The starting design was a nanobody (VHH) modelled against L-dopachrome isomerase from Schizopora paradoxa, with its three CDR loops and part of its framework touching the target. The effects on binding described here are plausible, but they and the structures behind them were computed, not measured.

Target sequence: MPFIQLETNIKVEDSKTLVTKLSKLSSRLLGRPESLILVKYTHNEALCFDGTFEPAFCLQAASLGDFSPEKNPGLIAEYTAFLKENLPGADDKRGFVVFHDPGPDSIGFTGTTIAQLLKKAKEGSQ

Starting nanobody: DVQLQASGGGSVQAGGSLRLSCVASQNNIFSLIAGWYRQVPGSQRERVALILFDTIIYAGSVEGRFTISRDNAKNSIYLQMNNLKPEDSAVYYCRAIYSGDYWGQGTQVTVSS

Co-folded model of the target and the binder:
């Protein structure tokens, strides 16, 4: 259930290619099929870092069970490398990569919570 | 429309092995929640082995003997059943919960003493 949000003041001419690449990267890094991955790119010219509007970024990733202190440094390194390669003028000192695990009660799919889908599976009834 | 096709059931002597397969008619159907359940006539359908995202759960009666696996490239899940016992005799159903709640047609497993 990864939800990847990239917000940046860097305008990208082909944003659909950017999000397609980010979706494939996230599938590889998190071990999730792209069918469960949602990717958003937002250009915000007013994004401010260190009090300036020079190139900056924020990547936020929400996912269930994919983040831990042991895994996160490697994941952040991979996402940072992707941003430096694909955002013109990106500087790894001018942005954050943020991870969040919402828990199964705080994420929905098909009109219910993941927690309710897990309960349904465990009960085994038709 | 999504269809799950279960196969690999049969008759085997106690101590034997069987491998169940379930193939989905569409991609990614087993990506969220997948599992094997079993039912004997007159009883409720019970869970046997579940894949809940990355977490695998087994019924206590089969733990150490059964192994569930998933192959997303083949749109399939499997149940390797080793050291089979007469109490494992049942109809085995595969299930997926993804865009909907889908069940296979079942495959009979019969373990004789």
């Amino acid at each position: 259930m990864p939800f990847i949000q990239l917000e940046t003041n860097i305008k990208v001419e082909d944003s659909k290619t950017l999000v397609t690449k980010l979706s494939k990267l996230s599938s590889r890094l998190l071990g999730r099929p792209e069918s469960l991955i949602l990717v958003k790119y937002t250009h915000n010219e007013a994004l401010c870092f260190d009090g300036t509007f020079e190139p900056a970024f924020c990547l936020q990733a929400a996912s269930l069970g994919d983040f831990s202190p042991e895994k996160n440094p490697g994941l952040i390194a991979e996402y940072t490398a992707f941003l430096k390669e694909n955002l013109p003028g990106a500087d790894d000192k001018r942005g954050f990569v943020v991870f969040h695990d919402p828990g199964p009660d705080s994420i929905g799919f098909t009109g219910t919570t993941i927690a309710q889908l897990l309960k349904k599976a465990k009960e085994g009834s038709q | 429309d999504v269809q799950l096709q279960a196969s690999g059931g049969g008759s085997v002597q106690a101590g034997g092995s069987l491998r169940l397969s379930c193939v989905a008619s569409q991609n990614n159907i087993f990506s969220l929640i997948a599992g094997w359940y079993r039912q004997v006539p007159g009883s409720q359908r019970e869970r046997v082995a579940l894949i809940l995202f990355d977490t695998i759960i087994y019924a206590g009666s089969v733990e150490g003997r059964f192994t569930i696996s998933r192959d997303n490239a083949k749109n399939s899940i499997y149940l390797q059943m080793n050291n089979l016992k007469p109490e494992d005799s049942a109809v085995y159903y595969c299930r997926a919960i993804y865009s909907g709640d889908y069940w296979g047609q079942g495959t009979q497993v019969t373990v004789s003493s």

Residues are numbered sequentially along each chain, not by an antibody scheme. The binder's Ile33, Leu50, Leu52 and Ile97 lay against a target helix spanning Ile114 to Lys122. Its Tyr37, Arg47 and Arg95 hydrogen-bonded to the backbone near the helix's end, and its Asp101 formed a salt bridge with target Lys120. Alongside, the binder's Asn28, Ser31, Leu32, Phe53 and Tyr98 met target loops bearing Met1, Ser35, Leu36, Leu64 and Phe109.

The first design carried Arg95Ile/Ile97Trp in CDR3, and predicted affinity fell sharply from the start. Binder Arg95 had hydrogen-bonded to the backbone of target Lys120 and Ser125, which an isoleucine side chain cannot do. Tryptophan may also have been too bulky beside target Lys120 and Ala121. No reliable binding position emerged, so neither idea could be checked.

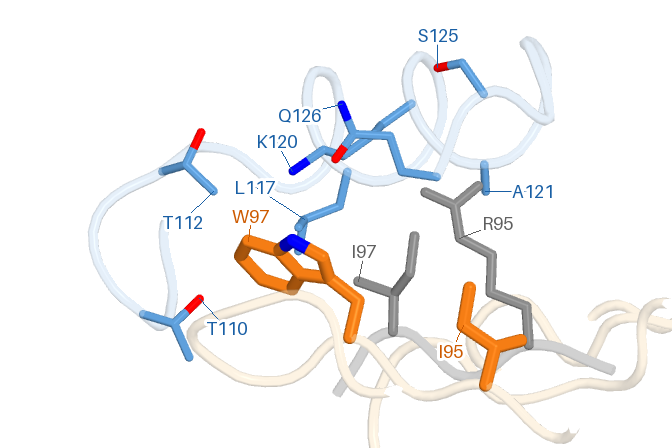
Ile97Trp and Arg95Ile near target Leu117, Lys120, Ala121 and Ser125, with old side chains gray, new ones orange and target residues blue. The close-ups each come from a single predicted structure, whose polar contacts are dashed; the text goes by what most predictions agree on, which may be fewer bonds.

With Phe53Val/Thr55Lys in CDR2, predicted affinity rose. The phenylalanine had touched target Met1, Leu64, Ile114 and Leu118; valine kept only Leu64 but gained a backbone hydrogen bond to target Arg32. Binder Asp54 also ceased to sit near the like charge of target Asp66. These changes may have outweighed placing the new lysine near target Lys122, where threonine had made no lasting contact. This design became the running best, and both swaps were carried forward.

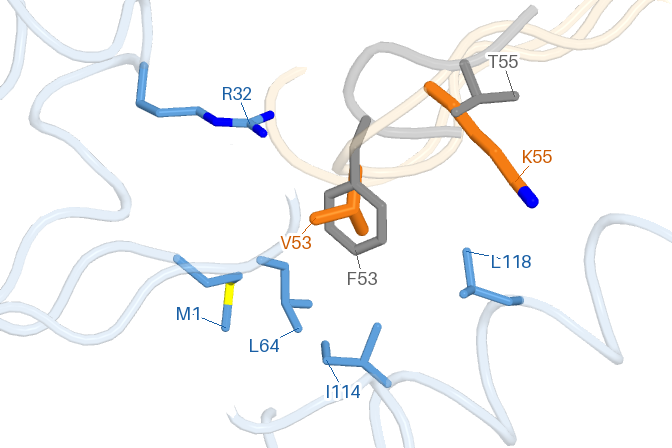
Phe53Val and Thr55Lys with target Met1, Arg32, Leu64, Ile114 and Leu118.

Ser31Trp/Ile33Leu/Arg95Ser/Tyr98Arg made predicted affinity fall far below the running best. The original residues had supplied hydrogen bonds to target Ser35 and Lys120, and nonpolar contact with target Leu36, Phe109, Leu117 and Leu118. The new complex could not be modelled with confidence, and no single swap could be blamed.

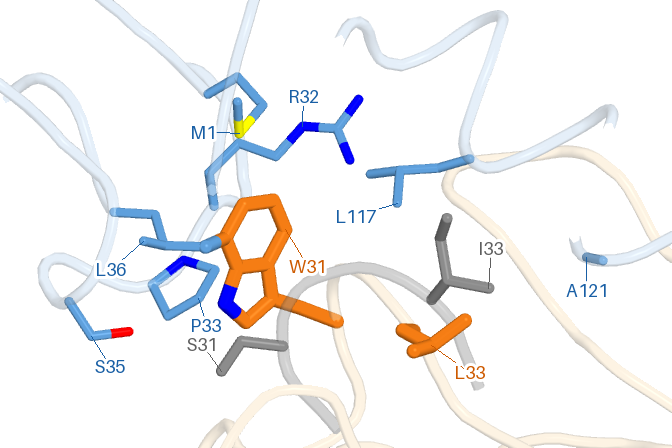
Ser31Trp and Ile33Leu with target Pro33, Ser35, Leu36, Leu117 and Ala121.

For Ser31Val/Leu50Gln/Asp54Trp/Arg95Tyr, predicted affinity fell steeply. The tryptophan extended a contact with target Leu64 to Gly65, Pro104 and Leu118. However, the binder's hydrogen bonds from Ser31, Arg95 and the unchanged Arg47 disappeared, and its Gln50 gave up leucine's contact with target Lys122. Extra surface in one place apparently could not repay losses in several others.

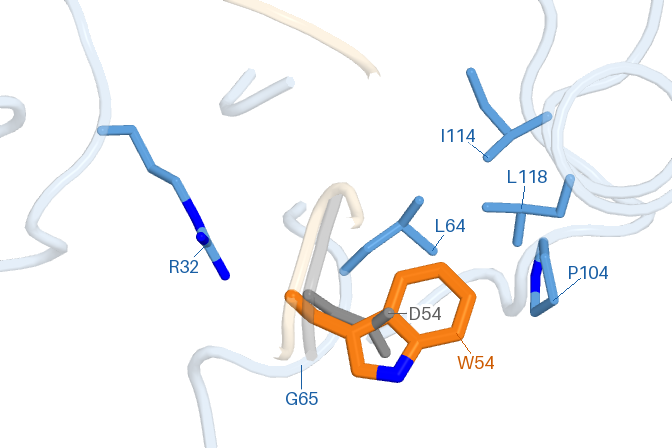
Asp54Trp with target Leu64, Gly65, Pro104 and Leu118.

Next came Asn28Trp/Ser31Thr/Ile33Val/Ser99Thr, and predicted affinity fell. Binder positions 28 and 31 traded their hydrogen bonds to target Ser35 for contact with target Pro33, although binder Tyr98 picked up a bond to that serine. The binder's Val33 only grazed the helix, its position 99 stayed peripheral, and the backbone bond to target Arg32 was lost. Any of the losses could have contributed.

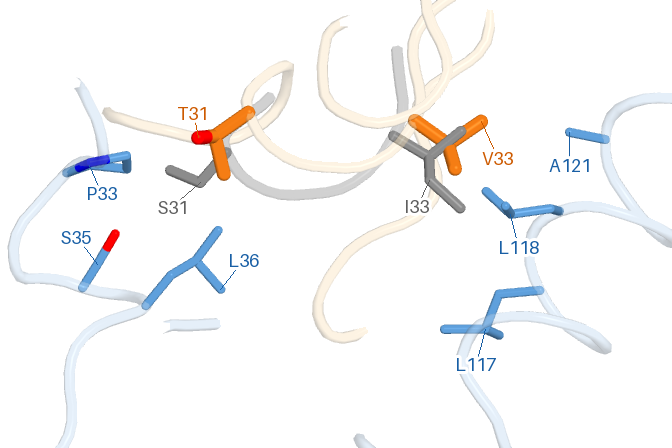
Ser31Thr and Ile33Val with target Pro33, Ser35, Leu36, Leu117 and Leu118.

Leu32Ile/Leu52Met/Tyr98His/Ser99Thr also brought a fall in predicted affinity. Methionine preserved the contacts with target Leu118 and Lys122, but isoleucine no longer reached target Met1. The smaller, more polar histidine merely brushed target Leu36 and Phe109, where tyrosine had rested, and the binder's Ser31 and Arg47 lost their hydrogen bonds. Poorer coverage of the nonpolar loop surface was one likely cause.

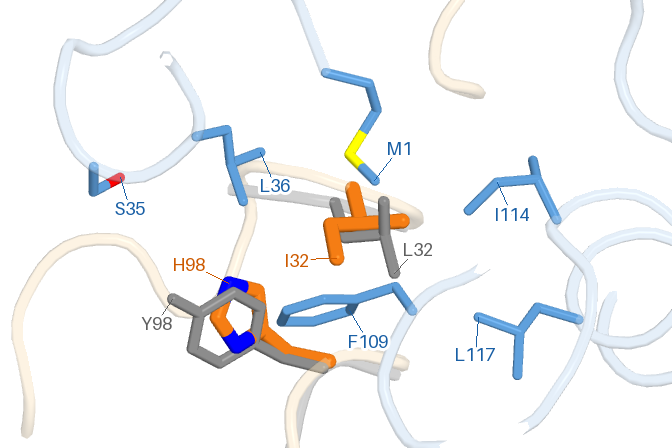
Leu32Ile and Tyr98His with target Met1, Ser35, Leu36 and Phe109.

When Ile33Val was tried alone, predicted affinity fell. This CDR1 isoleucine had nestled against target Leu117 and Leu118, whereas valine, one carbon shorter, only skimmed target Leu118 and Ala121. The binder's Arg45 also lost touch with target Gln126. The result suggested that isoleucine's extra reach mattered on this hydrophobic face of the helix.

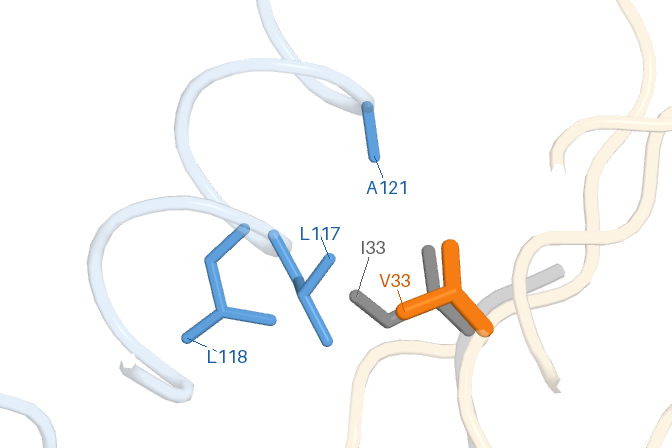
Ile33Val with target Leu117, Leu118 and Ala121.

Leu32Arg/Leu52Phe/Asp54Ser/Ile97Leu produced a large fall in predicted affinity and no trustworthy model of the complex. Binder Leu32 had sat among target Met1, Leu36 and Phe109, probably poor surroundings for a charged arginine. The other swaps altered side chains facing the helix and target Leu64, so the cause remained unresolved.

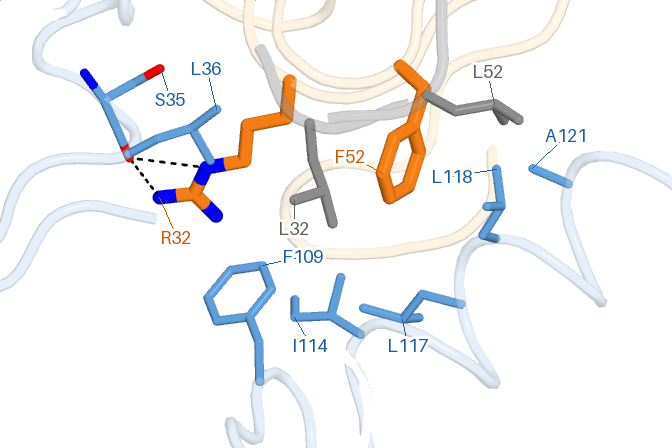
Leu32Arg and Leu52Phe with target Leu36, Phe109, Ile114 and Leu118.

With Ile33Leu/Leu52Lys/Ile57His/Asp101Ile, predicted affinity again fell sharply, and the binder's placement was uncertain. The design removed the salt bridge to target Lys120 and put a positive charge where leucine had touched target Leu118 and Lys122. All the replaced residues had contacted the helix, so the damage may have been cumulative.

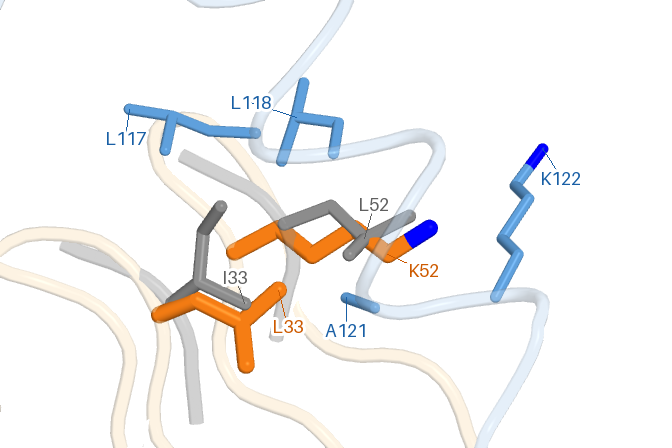
Ile33Leu and Leu52Lys with target Leu117, Leu118, Ala121 and Lys122.

The swaps Asn28Gly/Ser31Pro/Ile97Val/Asp101Lys made predicted affinity fall a long way. Both side chains that had hydrogen-bonded to target Ser35 were gone, a helix contact residue was shortened, and the charge facing target Lys120 was reversed. Glycine and proline could also have reshaped CDR1, but there was no dependable structure to show it.

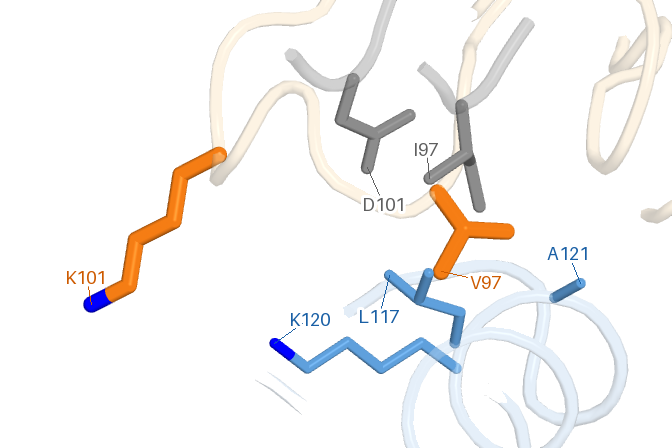
Ile97Val and Asp101Lys with target Leu117, Lys120 and Ala121.

After Asn28His/Leu50Trp/Val53Asn/Asp101Ala, predicted affinity fell heavily, again without a convincing bound arrangement. Alanine could not pair with the charge of target Lys120, tryptophan may have crowded target Lys122, and asparagine put a polar group where valine had met target Leu64. Their separate effects were unknown.

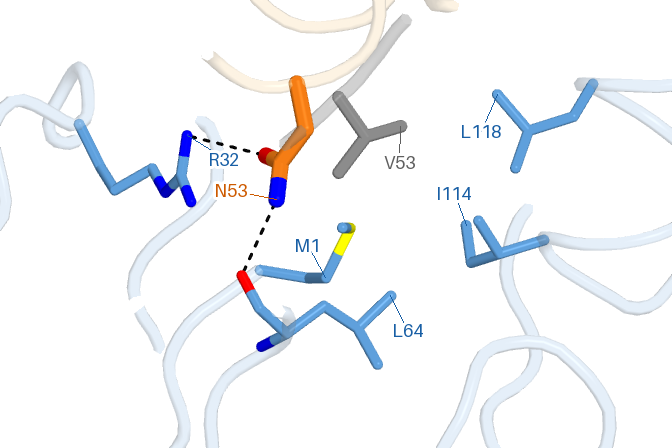
Val53Asn with target Met1, Arg32 and Leu64.

Asp101Tyr, on its own in CDR3, caused predicted affinity to fall. Tyrosine still lay against target Lys120 but offered it neither a salt bridge nor a hydrogen bond. The binder's Arg45 and Leu52 also lost contact with target Gln126 and Lys122, respectively. The target's Lys120 seemed to need a well-placed polar partner more than a bulky neighbor.

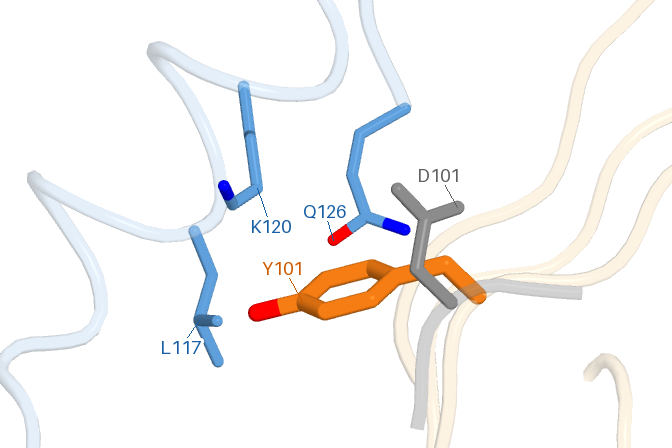
Asp101Tyr with target Leu117, Lys120 and Gln126.

For Ser31Ala/Val53Phe/Ile97Val/Tyr98Phe, the fall in predicted affinity was large. Alanine lost the hydrogen bond to target Ser35, and binder Val97 withdrew from target Lys120 and Ala121, only grazing Leu117. The binder's Phe98 kept tyrosine's contacts, while its restored Phe53 touched target Met1, Arg32 and Leu64 without the backbone bond. Lost hydrogen bonds and a looser fit on the helix plausibly acted together.

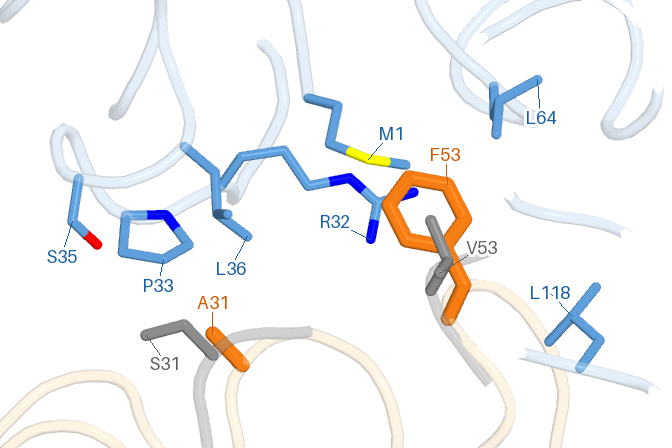
Val53Phe and Ser31Ala with target Met1, Arg32, Ser35, Leu36 and Leu64.

With the single swap Ile33Met, predicted affinity fell steeply. Methionine touched target Ala121 but left target Leu117 and Leu118. Taken with the valine result, this implied that hydrophobicity was not enough: the site appeared to favor isoleucine's particular length and branching.

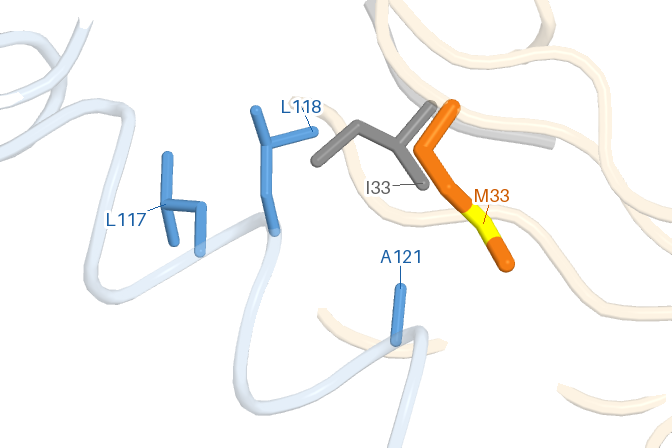
Ile33Met with target Leu117, Leu118 and Ala121.

Ser31Asp was then tried alone in CDR1, and predicted affinity rose. Aspartate kept the hydrogen bond to target Ser35 and shifted its contact from target Leu36 to Pro33, while binder Arg45 let go of target Gln126. A carboxylate may accept that hydrogen bond more strongly than a hydroxyl does; valine and threonine had reached the same proline without the bond, in designs that fared worse. This became the running best, adding Ser31Asp to Phe53Val/Thr55Lys.

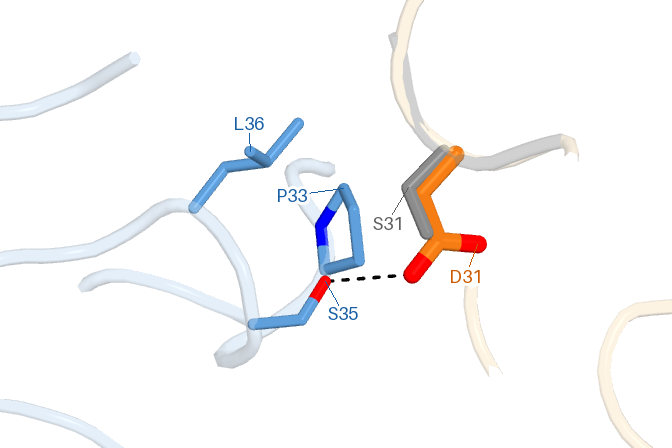
Ser31Asp with target Pro33, Ser35 and Leu36.

On that background, Val53Tyr/Ile57Asp/Ser99Thr/Asp101Thr gave a rise in predicted affinity and was kept. Tyrosine retained valine's backbone bond to target Arg32 and its contact with Leu64, and also settled against target Met1, Arg32 and Leu36. It hydrogen-bonded to the backbone of target Met1 too, presumably through the hydroxyl that phenylalanine lacks. Binder Thr101 replaced the salt bridge to target Lys120 with a hydrogen bond, while binder Thr99 remained marginal. The binder's positions 57 and 47 both lost contact with target Lys122. Tyrosine offered a reasonable explanation for the gain, but no design isolated it.

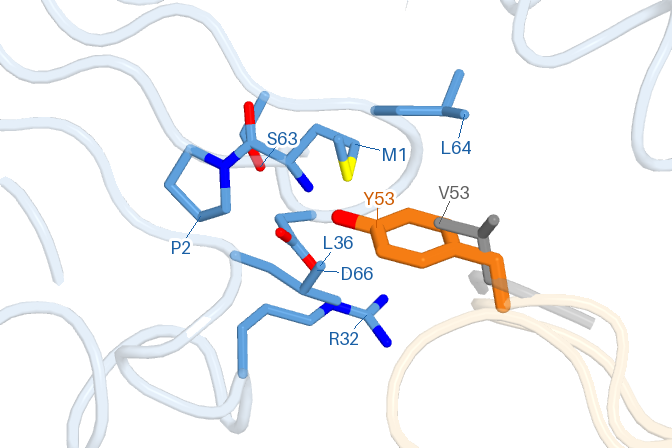
Val53Tyr with target Met1, Arg32, Leu36 and Leu64.

That design was the best overall, with a confidently modelled interface and a predicted affinity far above that of the start. It carried Ser31Asp/Phe53Tyr/Thr55Lys/Ile57Asp/Ser99Thr/Asp101Thr.

Final nanobody: DVQLQASGGGSVQAGGSLRLSCVASQNNIFDLIAGWYRQVPGSQRERVALILYDKIDYAGSVEGRFTISRDNAKNSIYLQMNNLKPEDSAVYYCRAIYTGTYWGQGTQVTVSS

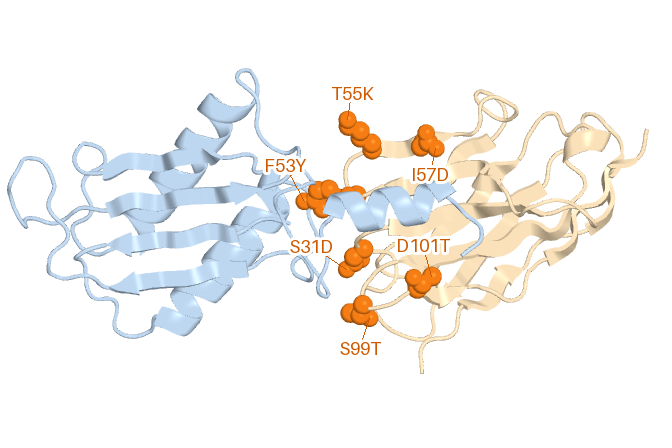
The whole final complex, with the target pale blue, the binder pale orange and side chains that differ from the start as orange spheres.

The predictions favored a binder that fitted both the target's helix and the adjoining loops. Along the helix, that meant branched nonpolar side chains: most clearly the binder's Ile33, with Leu50, Leu52 and Ile97 supported only by combined swaps. The best design also kept backbone hydrogen bonds from its Tyr37 and Arg95, and a small polar partner for target Lys120 at binder position 101. At the loops, the predictions favored binder Asp31 bonding to target Ser35, binder Leu32 and Tyr98 covering target Phe109 and, less certainly, binder Tyr53 bonding to target Met1 and Arg32. They argued against shortening or straightening the binder's Ile33 and, more tentatively, against placing positive charges at its positions 32, 52 or 101, or trading hydrogen bonds for bulk.